# Side-chain changes in a minibinder against a PemK/MazF family toxin

The target was a type II toxin-antitoxin system PemK/MazF family toxin from Micrococcaceae.

Target sequence: MPPEQNRTTHPRRPVVVLTGDHKNDDSDWPIVVVCPVSSGAQVSEYDVRIPANTGGLSSKGWARVCLIQPLDKAFLDDRIGQLEANMVDQLMANYLGYLGAI

Starting binder sequence: MKLTEEERKKRIKAIEKILKKLDKRIKEGKADDANYVYTYSPPPGYPISESEGISISILIEIGNPKVLKRVLESFLKKLR

The two are predicted to dock like this:
């Protein structure tokens, strides 16, 4: 029985995985670090624009850098795409700036 | 904002130390670390909430080392 048949309303959110494969592929490591993606207007100077038809997303979105957080790996569902290296680099650079590390 | 010469040199040394750790991890790894996009669907009793934050030391340990290396190298170039 699919989970959605019981009329749950919990949202499916696109997220960019920022954890390295040394942890992503480690079955004993339960955590991924993710950046949520959502539509709408830019909210933070740290948001990174994701163009339409990029990373498996049909619509334009924003990577919400200020919401980067560790989440339970077990609840990742479908892999829907992959971002280009330069976009991921920008996302990480913004996060390091947000943390005050650089 | 301009760092003092002492602060700049200290930050350069710290970044260089991190880059050595990342280089070792990349050398030990086999695949290009890909930053995939997933859907995330937690159960109802497991909400996504505001982050407590991730320290830079934790990010260095578990983050994508190729991405971190490129970003830190870019920042290092600006410091020098």
């Amino acid at each position: 029985m699919p989970p959605e048949q019981n009329r749950t309303t919990h949202p499916r959110r696109p997220v960019v995985v920022l954890t390295g494969d040394h942890k992503n592929d480690d079955s004993d490591w339960p955590i991924v670090v993710v950046c949520p993606v959502s539509s709408g207007a830019q909210v933070s100077e740290y948001d990174v624009r994701i163009p339409a038809n990029t990373g498996g997303l049909s619509s334009k979105g924003w990577a919400r850098v200020c919401l980067i957080q560790p989440l339970d790996k077990a609840f990742l569902d479908d892999r829907i795409g992959q971002l280009e290296a330069n976009m991921v680099d920008q996302l990480m650079a913004n996060y390091l700036g947000y943390l005050g590390a650089i | 904002m301009k760092l003092t010469e002492e602060e700049r040199k200290k930050r350069i040394k710290a970044i260089e130390k991190i880059l050595k750790k990342l280089d070792k991890r990349i050398k030990e790894g086999k695949a290009d670390d890909a930053n995939y996009v997933y859907t995330y669907s937690p159960p109802p009793g497991y909400p996504i909430s505001e982050s407590e934050g991730i320290s830079i030391s934790i990010l260095i340990e578990i983050g994508n080392p190729k991405v971190l290396k490129r970003v830190l190298e870019s920042f290092l170039k600006k410091l020098r």

All structures and effects on binding were computed predictions, with no laboratory measurement behind them.

## 1. Arg25Thr and Ile54Tyr

In the binder, helical Arg25 rested against target His22, and loop residue Ile54 against target Val33 and Pro70. In the prediction, Arg25Thr with Ile54Tyr appeared to impair binding severely, so the starting design remained the incumbent.

Both new side chains kept those partners, but binder contacts with target Gln69, Phe75 and Met92 were lost. The bulkier tyrosine may have shifted its loop, although the changes were not separated.

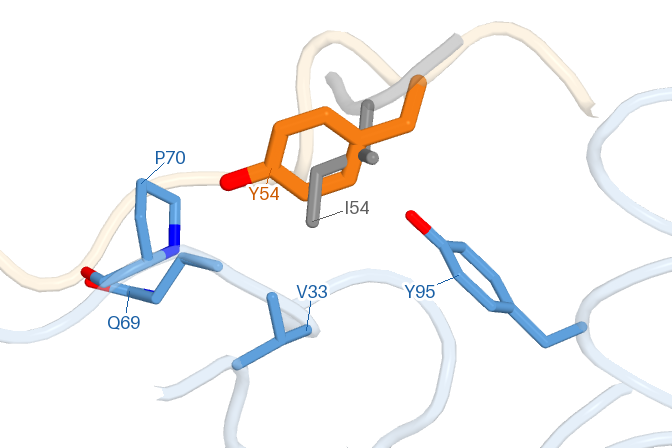
Ile54Tyr near target Val33, Gln69, Pro70 and Tyr95, with the old side chain gray, the new one orange and target residues blue. Dashes in these pictures mark polar contacts in a single prediction; the text follows the consensus of the predictions, so the two can differ.

## 2. Ala31Pro, Asp32Lys and Ile56Ala

Binder loop residues Ala31 and Asp32 only grazed target Asp21, while helical Ile56 lay against target Ala101. Swapping in Ala31Pro, Asp32Lys and Ile56Ala gave a stronger predicted binder, which became the incumbent.

Pro31 settled against target Asp21, to which the Lys32 backbone formed a hydrogen bond. Ala56 made little contact, but binder Leu59 reached target Leu96. A stiffer loop with less negative charge plausibly suited the target aspartate, though no single change could be credited.

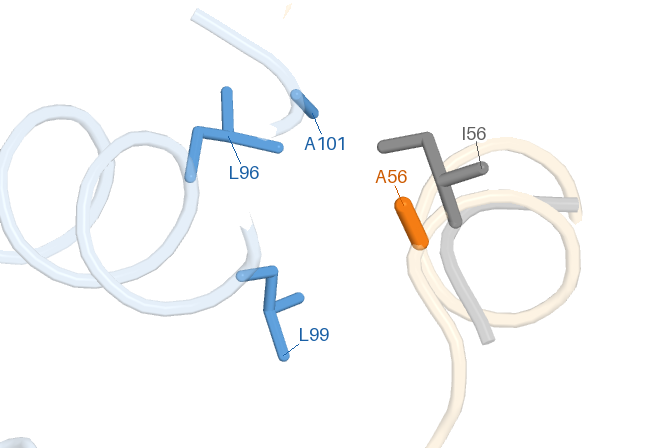
Ile56Ala near target Leu96, Leu99 and Ala101.

## 3. Val37Tyr, Ile48Arg and Ile54Val

Binder Val37 paired its strand backbone with target Ile80 and Gly81 and also contacted target Gly55 and Leu83. Ile48 had no stable partner, and Ile54 retained its earlier contacts plus one with target Tyr95. When introduced together, Val37Tyr, Ile48Arg and Ile54Val greatly impaired predicted binding and were discarded.

Tyr37 preserved the pairing and spread onto target Pro14, Val15 and Val16. The Arg48 backbone bonded to target Gln69, while Val54 lost target Pro70. Crowding at position 37 or underfilling at 54 may have outweighed the added contacts.

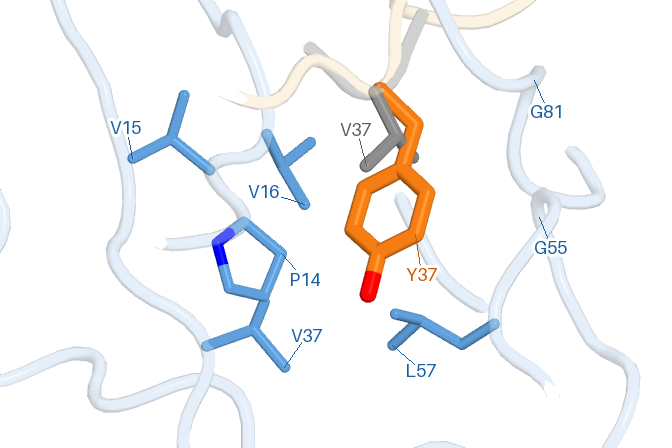
Val37Tyr among target Pro14, Val15, Val16, Val37, Gly55, Leu57 and Gly81.

## 4. Tyr36Leu, Gly45Val and Ile54Met

Binder Tyr36 paired with the backbone of target Val17 and leaned on target Arg79 and Gln82. Gly45 had no lasting contact, and Ile54 lay against target Val33, Pro70 and Tyr95. Benchmarked against the incumbent, the Tyr36Leu, Gly45Val and Ile54Met candidate ranked far lower for predicted binding and was dropped.

It could not be placed reliably on the target. Losing the broad aromatic face at position 36 was one possible cause.

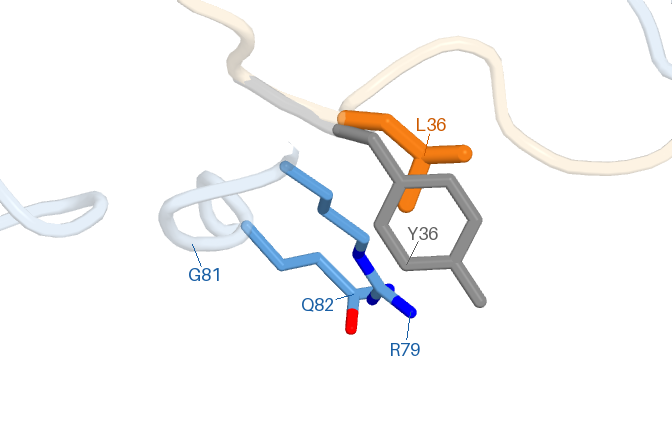
Tyr36Leu near target Arg79, Gly81 and Gln82.

## 5. Ala34Lys, Ser41Gln and Ser49Pro

In the binder's loops, Ala34 brushed target Asp21 and Gln82, and Ser49 brushed target Gln69. Ser41 hydrogen-bonded to target Asp77 and the backbone of target Phe75. Ala34Lys, Ser41Gln and Ser49Pro appeared to weaken modelled binding sharply and were not kept.

No dependable arrangement of the complex emerged. Glutamine may have been too long to replace the serine's hydroxyl beside target Asp77.

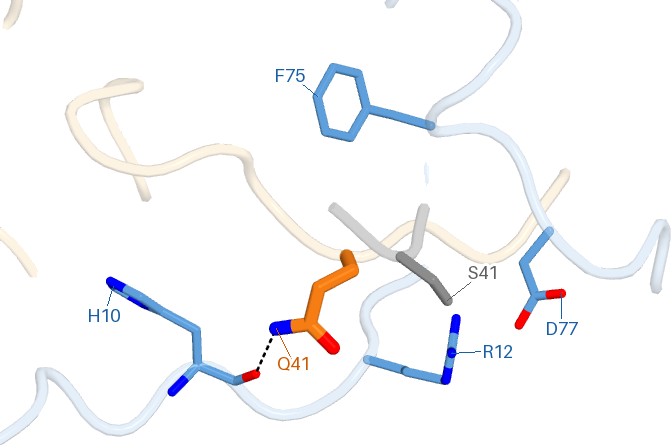
Ser41Gln near target His10, Arg12, Phe75 and Asp77.

## 6. Ala34Lys and Pro42Ala

Ala34Lys was next paired with Pro42Ala, which removed a binder loop proline resting on target Phe75. Swapping in the pair left a much weaker predicted binder, and the incumbent stood.

The binding position was again uncertain. The shared lysine suggested that position 34 had little room, though losing the proline could also have loosened the loop.

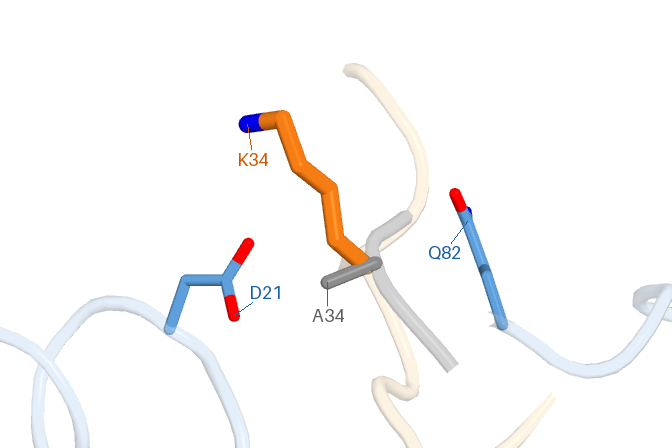
Ala34Lys near target Asp21 and Gln82.

## 7. Gly29His, Glu50Tyr and Phe75Tyr

Binder Gly29, in the first helix, had no regular partner. Loop residue Glu50 skimmed target Leu67, and Phe75, in the last helix, contacted target Ile102. Once introduced, Gly29His, Glu50Tyr and Phe75Tyr improved predicted binding and were carried forward.

His29 reached target His22, Tyr50 lightly touched target Gln69, and Tyr75 kept target Ile102. Binder Pro44 also gained target His10. Histidine supplied packing that glycine could not, but the contacts offered little explanation for either tyrosine.

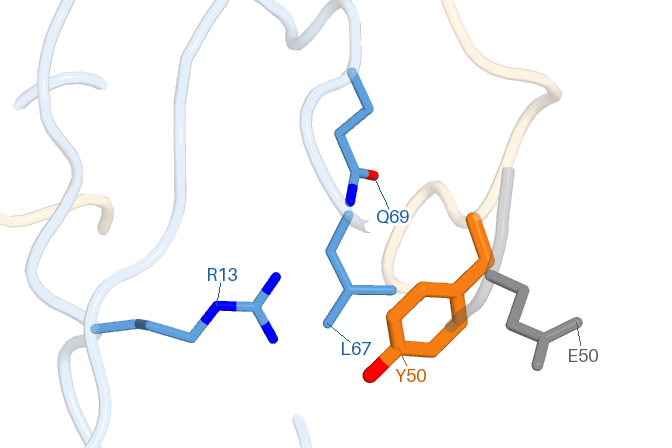
Glu50Tyr near target Arg13, Leu67 and Gln69.

## 8. Pro31Lys and Gly45Arg

Binder Pro31 sat against target Asp21, while Gly45 scarcely reached target Pro3. Compared with the incumbent, the Pro31Lys and Gly45Arg candidate ranked lower for predicted binding and was set aside.

Lys31 only grazed target Asp21, the backbone bond from binder Lys32 disappeared, and Arg45 found no partner. Proline's rigidity may have served this site better than another positive charge.

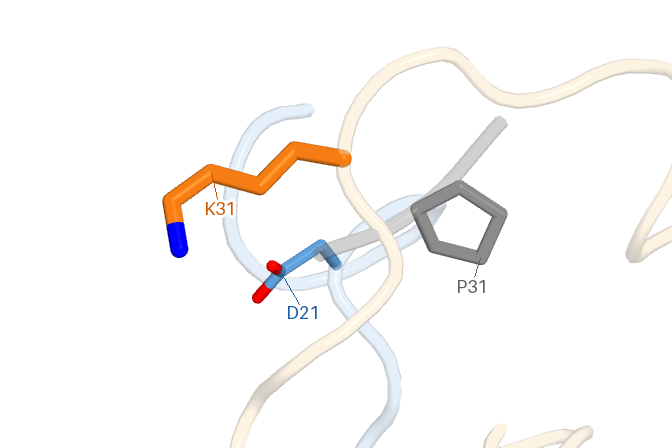
Pro31Lys beside target Asp21.

## 9. Arg11Phe, Ala34Leu and Tyr75Phe

Binder Arg11 lay loosely by target Gly100 to Ile102, Ala34 brushed target Gln82, and Tyr75 contacted target Ile102. Arg11Phe, Ala34Leu and Tyr75Phe appeared to reduce predicted binding greatly and were rejected.

Phe11 and Leu34 made only glancing contacts, and Phe75 kept its partner. Binder Ile54 lost its backbone bond to target Tyr95. The contacts hardly explained so large a fall, although it again accompanied a larger residue at position 34.

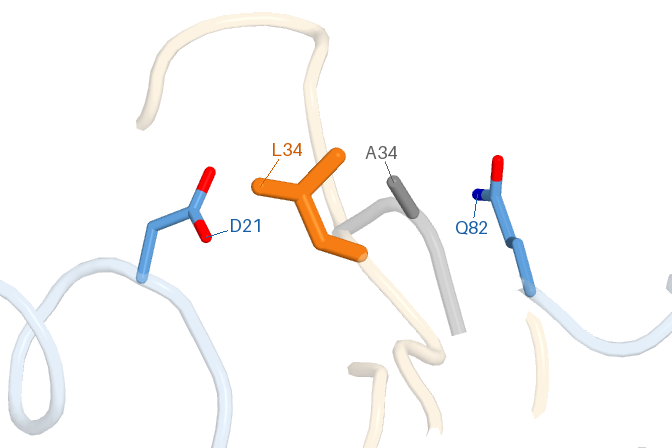
Ala34Leu near target Asp21 and Gln82.

## 10. Tyr50Glu and Tyr75Phe

Tyr50Glu and Tyr75Phe reverted the binder tyrosines that brushed target Gln69 and rested on target Ile102, respectively. Swapping them in produced a far weaker predicted binder, leaving the incumbent unchanged.

The complex had no reliable geometry. Because this candidate was simply candidate 2 with His29, the histidine alone did not account for the gain in candidate 7. At least one tyrosine seemed to matter, for reasons the contacts did not reveal.

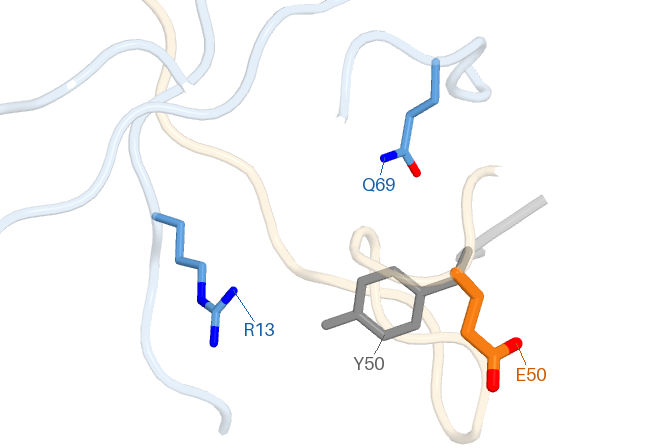
Tyr50Glu near target Arg13 and Gln69.

## 11. Tyr40Phe, Ile54Tyr and Val67Leu

Binder Tyr40 paired with the backbone of target Arg13 and nestled among target Val15, Leu71, Phe75 and Leu76. Ile54 contacted target Val33 and Pro70, and helical Val67 contacted target Val88, Asp89 and Met92. When introduced, Tyr40Phe, Ile54Tyr and Val67Leu severely impaired modelled binding and were not retained.

The candidate lacked a trustworthy placement. Ile54Tyr, shared with candidate 1, was a suspect, though the other changes also altered packed positions.

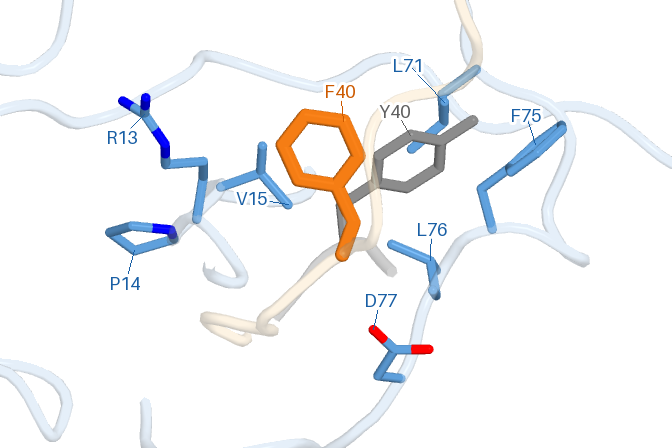
Tyr40Phe among target Arg13, Val15, Leu71, Phe75 and Leu76.

## 12. Arg25Ser, Gly45Thr and Asn64Ser

Binder Arg25 leaned on target His22, Gly45 just reached target Pro3, and loop residue Asn64 paired its backbone with target Leu18. Against the incumbent, the Arg25Ser, Gly45Thr and Asn64Ser candidate ranked much lower for predicted binding and was discarded.

Its position on the target was unresolved. Serine can form the same backbone bonds as asparagine, so altered loop shapes or the shorter side chain at position 25 may have been responsible.

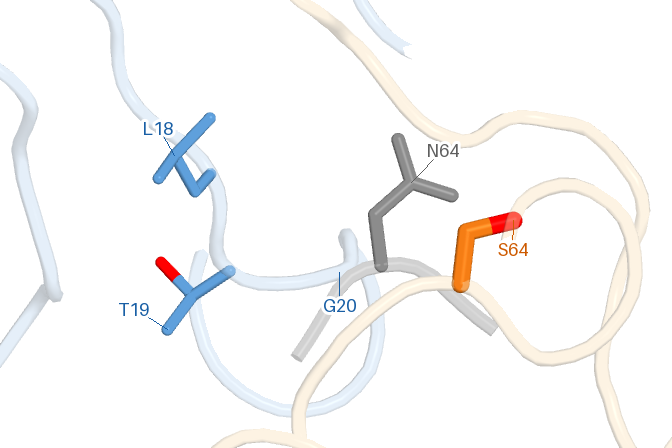
Asn64Ser near target Leu18, Thr19 and Gly20.

## 13. Gly45Phe and Gly63Leu

Both binder glycines lay in loops and made faint contacts, Gly45 with target Pro3 and Gly63 with target Leu18 to Gly20 and His22. Gly45Phe with Gly63Leu appeared to impair predicted binding, and neither was adopted.

Leu63 met hydrophobic target Leu18, Val33 and Met92, whereas Phe45 found no partner. Binder Tyr36, Tyr40 and Pro44 lost contacts. Either loop may have needed the backbone freedom of glycine.

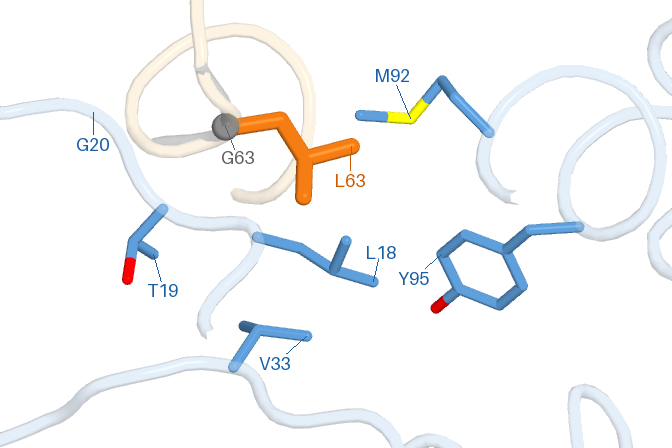
Gly63Leu near target Leu18, Thr19, Gly20, Val33, Met92 and Tyr95.

## 14. Pro47Val, Ile54Thr and Tyr75Gln

Binder loop residue Pro47 had no consistent partner, Ile54 covered target Val33 and Pro70, and Tyr75 covered target Ile102. Swapping in Pro47Val, Ile54Thr and Tyr75Gln left a much poorer predicted binder, so the incumbent was kept.

No convincing complex formed in the model. Threonine and glutamine were probably too polar for these hydrophobic partners.

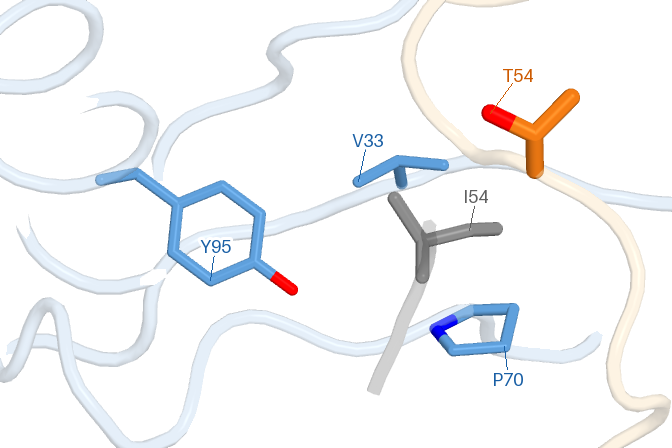
Ile54Thr near target Val33, Pro70 and Tyr95, with the candidate overlaid on the earlier design's pose.

## 15. Ser41Thr and Leu72Phe

Binder Ser41 hydrogen-bonded to target Asp77 and the backbone of target Phe75, while helical Leu72 scarcely reached target Leu96 and Ile102. When introduced together, Ser41Thr and Leu72Phe improved predicted binding, and the candidate became the incumbent.

Thr41 lost the bond to target Phe75 but held target Asp77 through both side chain and backbone, and touched target His10. Phe72 lay firmly against target Leu96 and Ile102, and binder Tyr46 bonded to the backbone of target Gln69 and Pro70. Retaining a short hydroxyl side chain and filling a hydrophobic gap could both have helped.

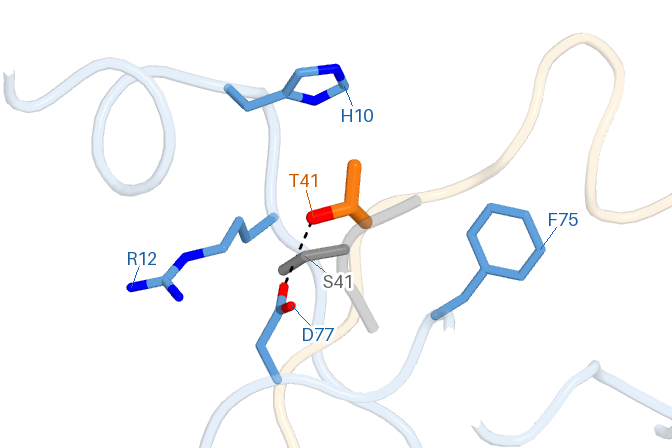
Ser41Thr near target His10, Arg12, Phe75 and Asp77.

## 16. Val71Phe and Phe72Val

In the binder's last helix, Val71 fitted among target Asp89, Met92, Ala93 and Leu96, and Phe72 against target Leu96 and Ile102. Benchmarked against the incumbent, the Val71Phe and Phe72Val candidate ranked far lower for predicted binding and was dropped.

It had no reliable bound arrangement. The exchange probably crowded one site while underfilling the other.

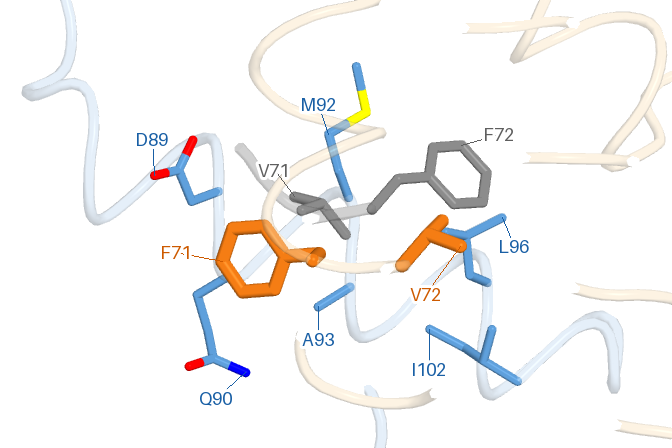
Val71Phe and Phe72Val near target Asp89, Gln90, Met92, Ala93, Leu96 and Ile102.

## The final design and what the target favored

Candidate 15 was the best overall, with a confidently modelled interface and far better predicted binding than the start. It carried Gly29His, Ala31Pro, Asp32Lys, Ser41Thr, Glu50Tyr, Ile56Ala, Leu72Phe and Phe75Tyr.

Final binder sequence: MKLTEEERKKRIKAIEKILKKLDKRIKEHKPKDANYVYTYTPPPGYPISYSEGISASILIEIGNPKVLKRVFESYLKKLR

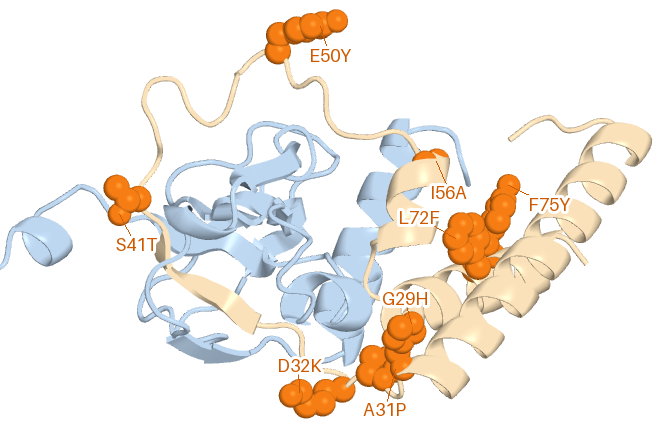
The final complex, with the target pale blue, the binder pale orange and side chains that differ from the start as orange spheres.

The predictions favored an intact binder strand from Tyr36 to Tyr40, paired with target Arg13 to Val17 on one side and Asp77 to Gly81 on the other. Its tyrosines at 36, 38 and 40 and compact valine at 37 were followed by a short hydroxyl side chain at 41, facing target Asp77. Binder Ile62 and Asn64 added backbone bonds to target Gly20 and Leu18.

The target helix bearing Met92 and Leu96 favored hydrophobic residues of matched size: binder Leu59 and Leu68, valines at 67 and 71, and aromatic rings at 72 and 75 reaching target Ile102. Binder Arg70 formed a salt bridge with target Asp89. Near target Asp21 and His22, the preferred designs carried Arg25, His29, Pro31 and Lys32, and they retained Ile54 against target Val33 and Pro70.

The predictions argued against replacing binder Ile54, Gly45 or Tyr75, enlarging Ala34, shortening Arg25, or placing aromatic rings at 37 or 71. Because every candidate combined changes, these cautions remained inferences rather than isolated effects.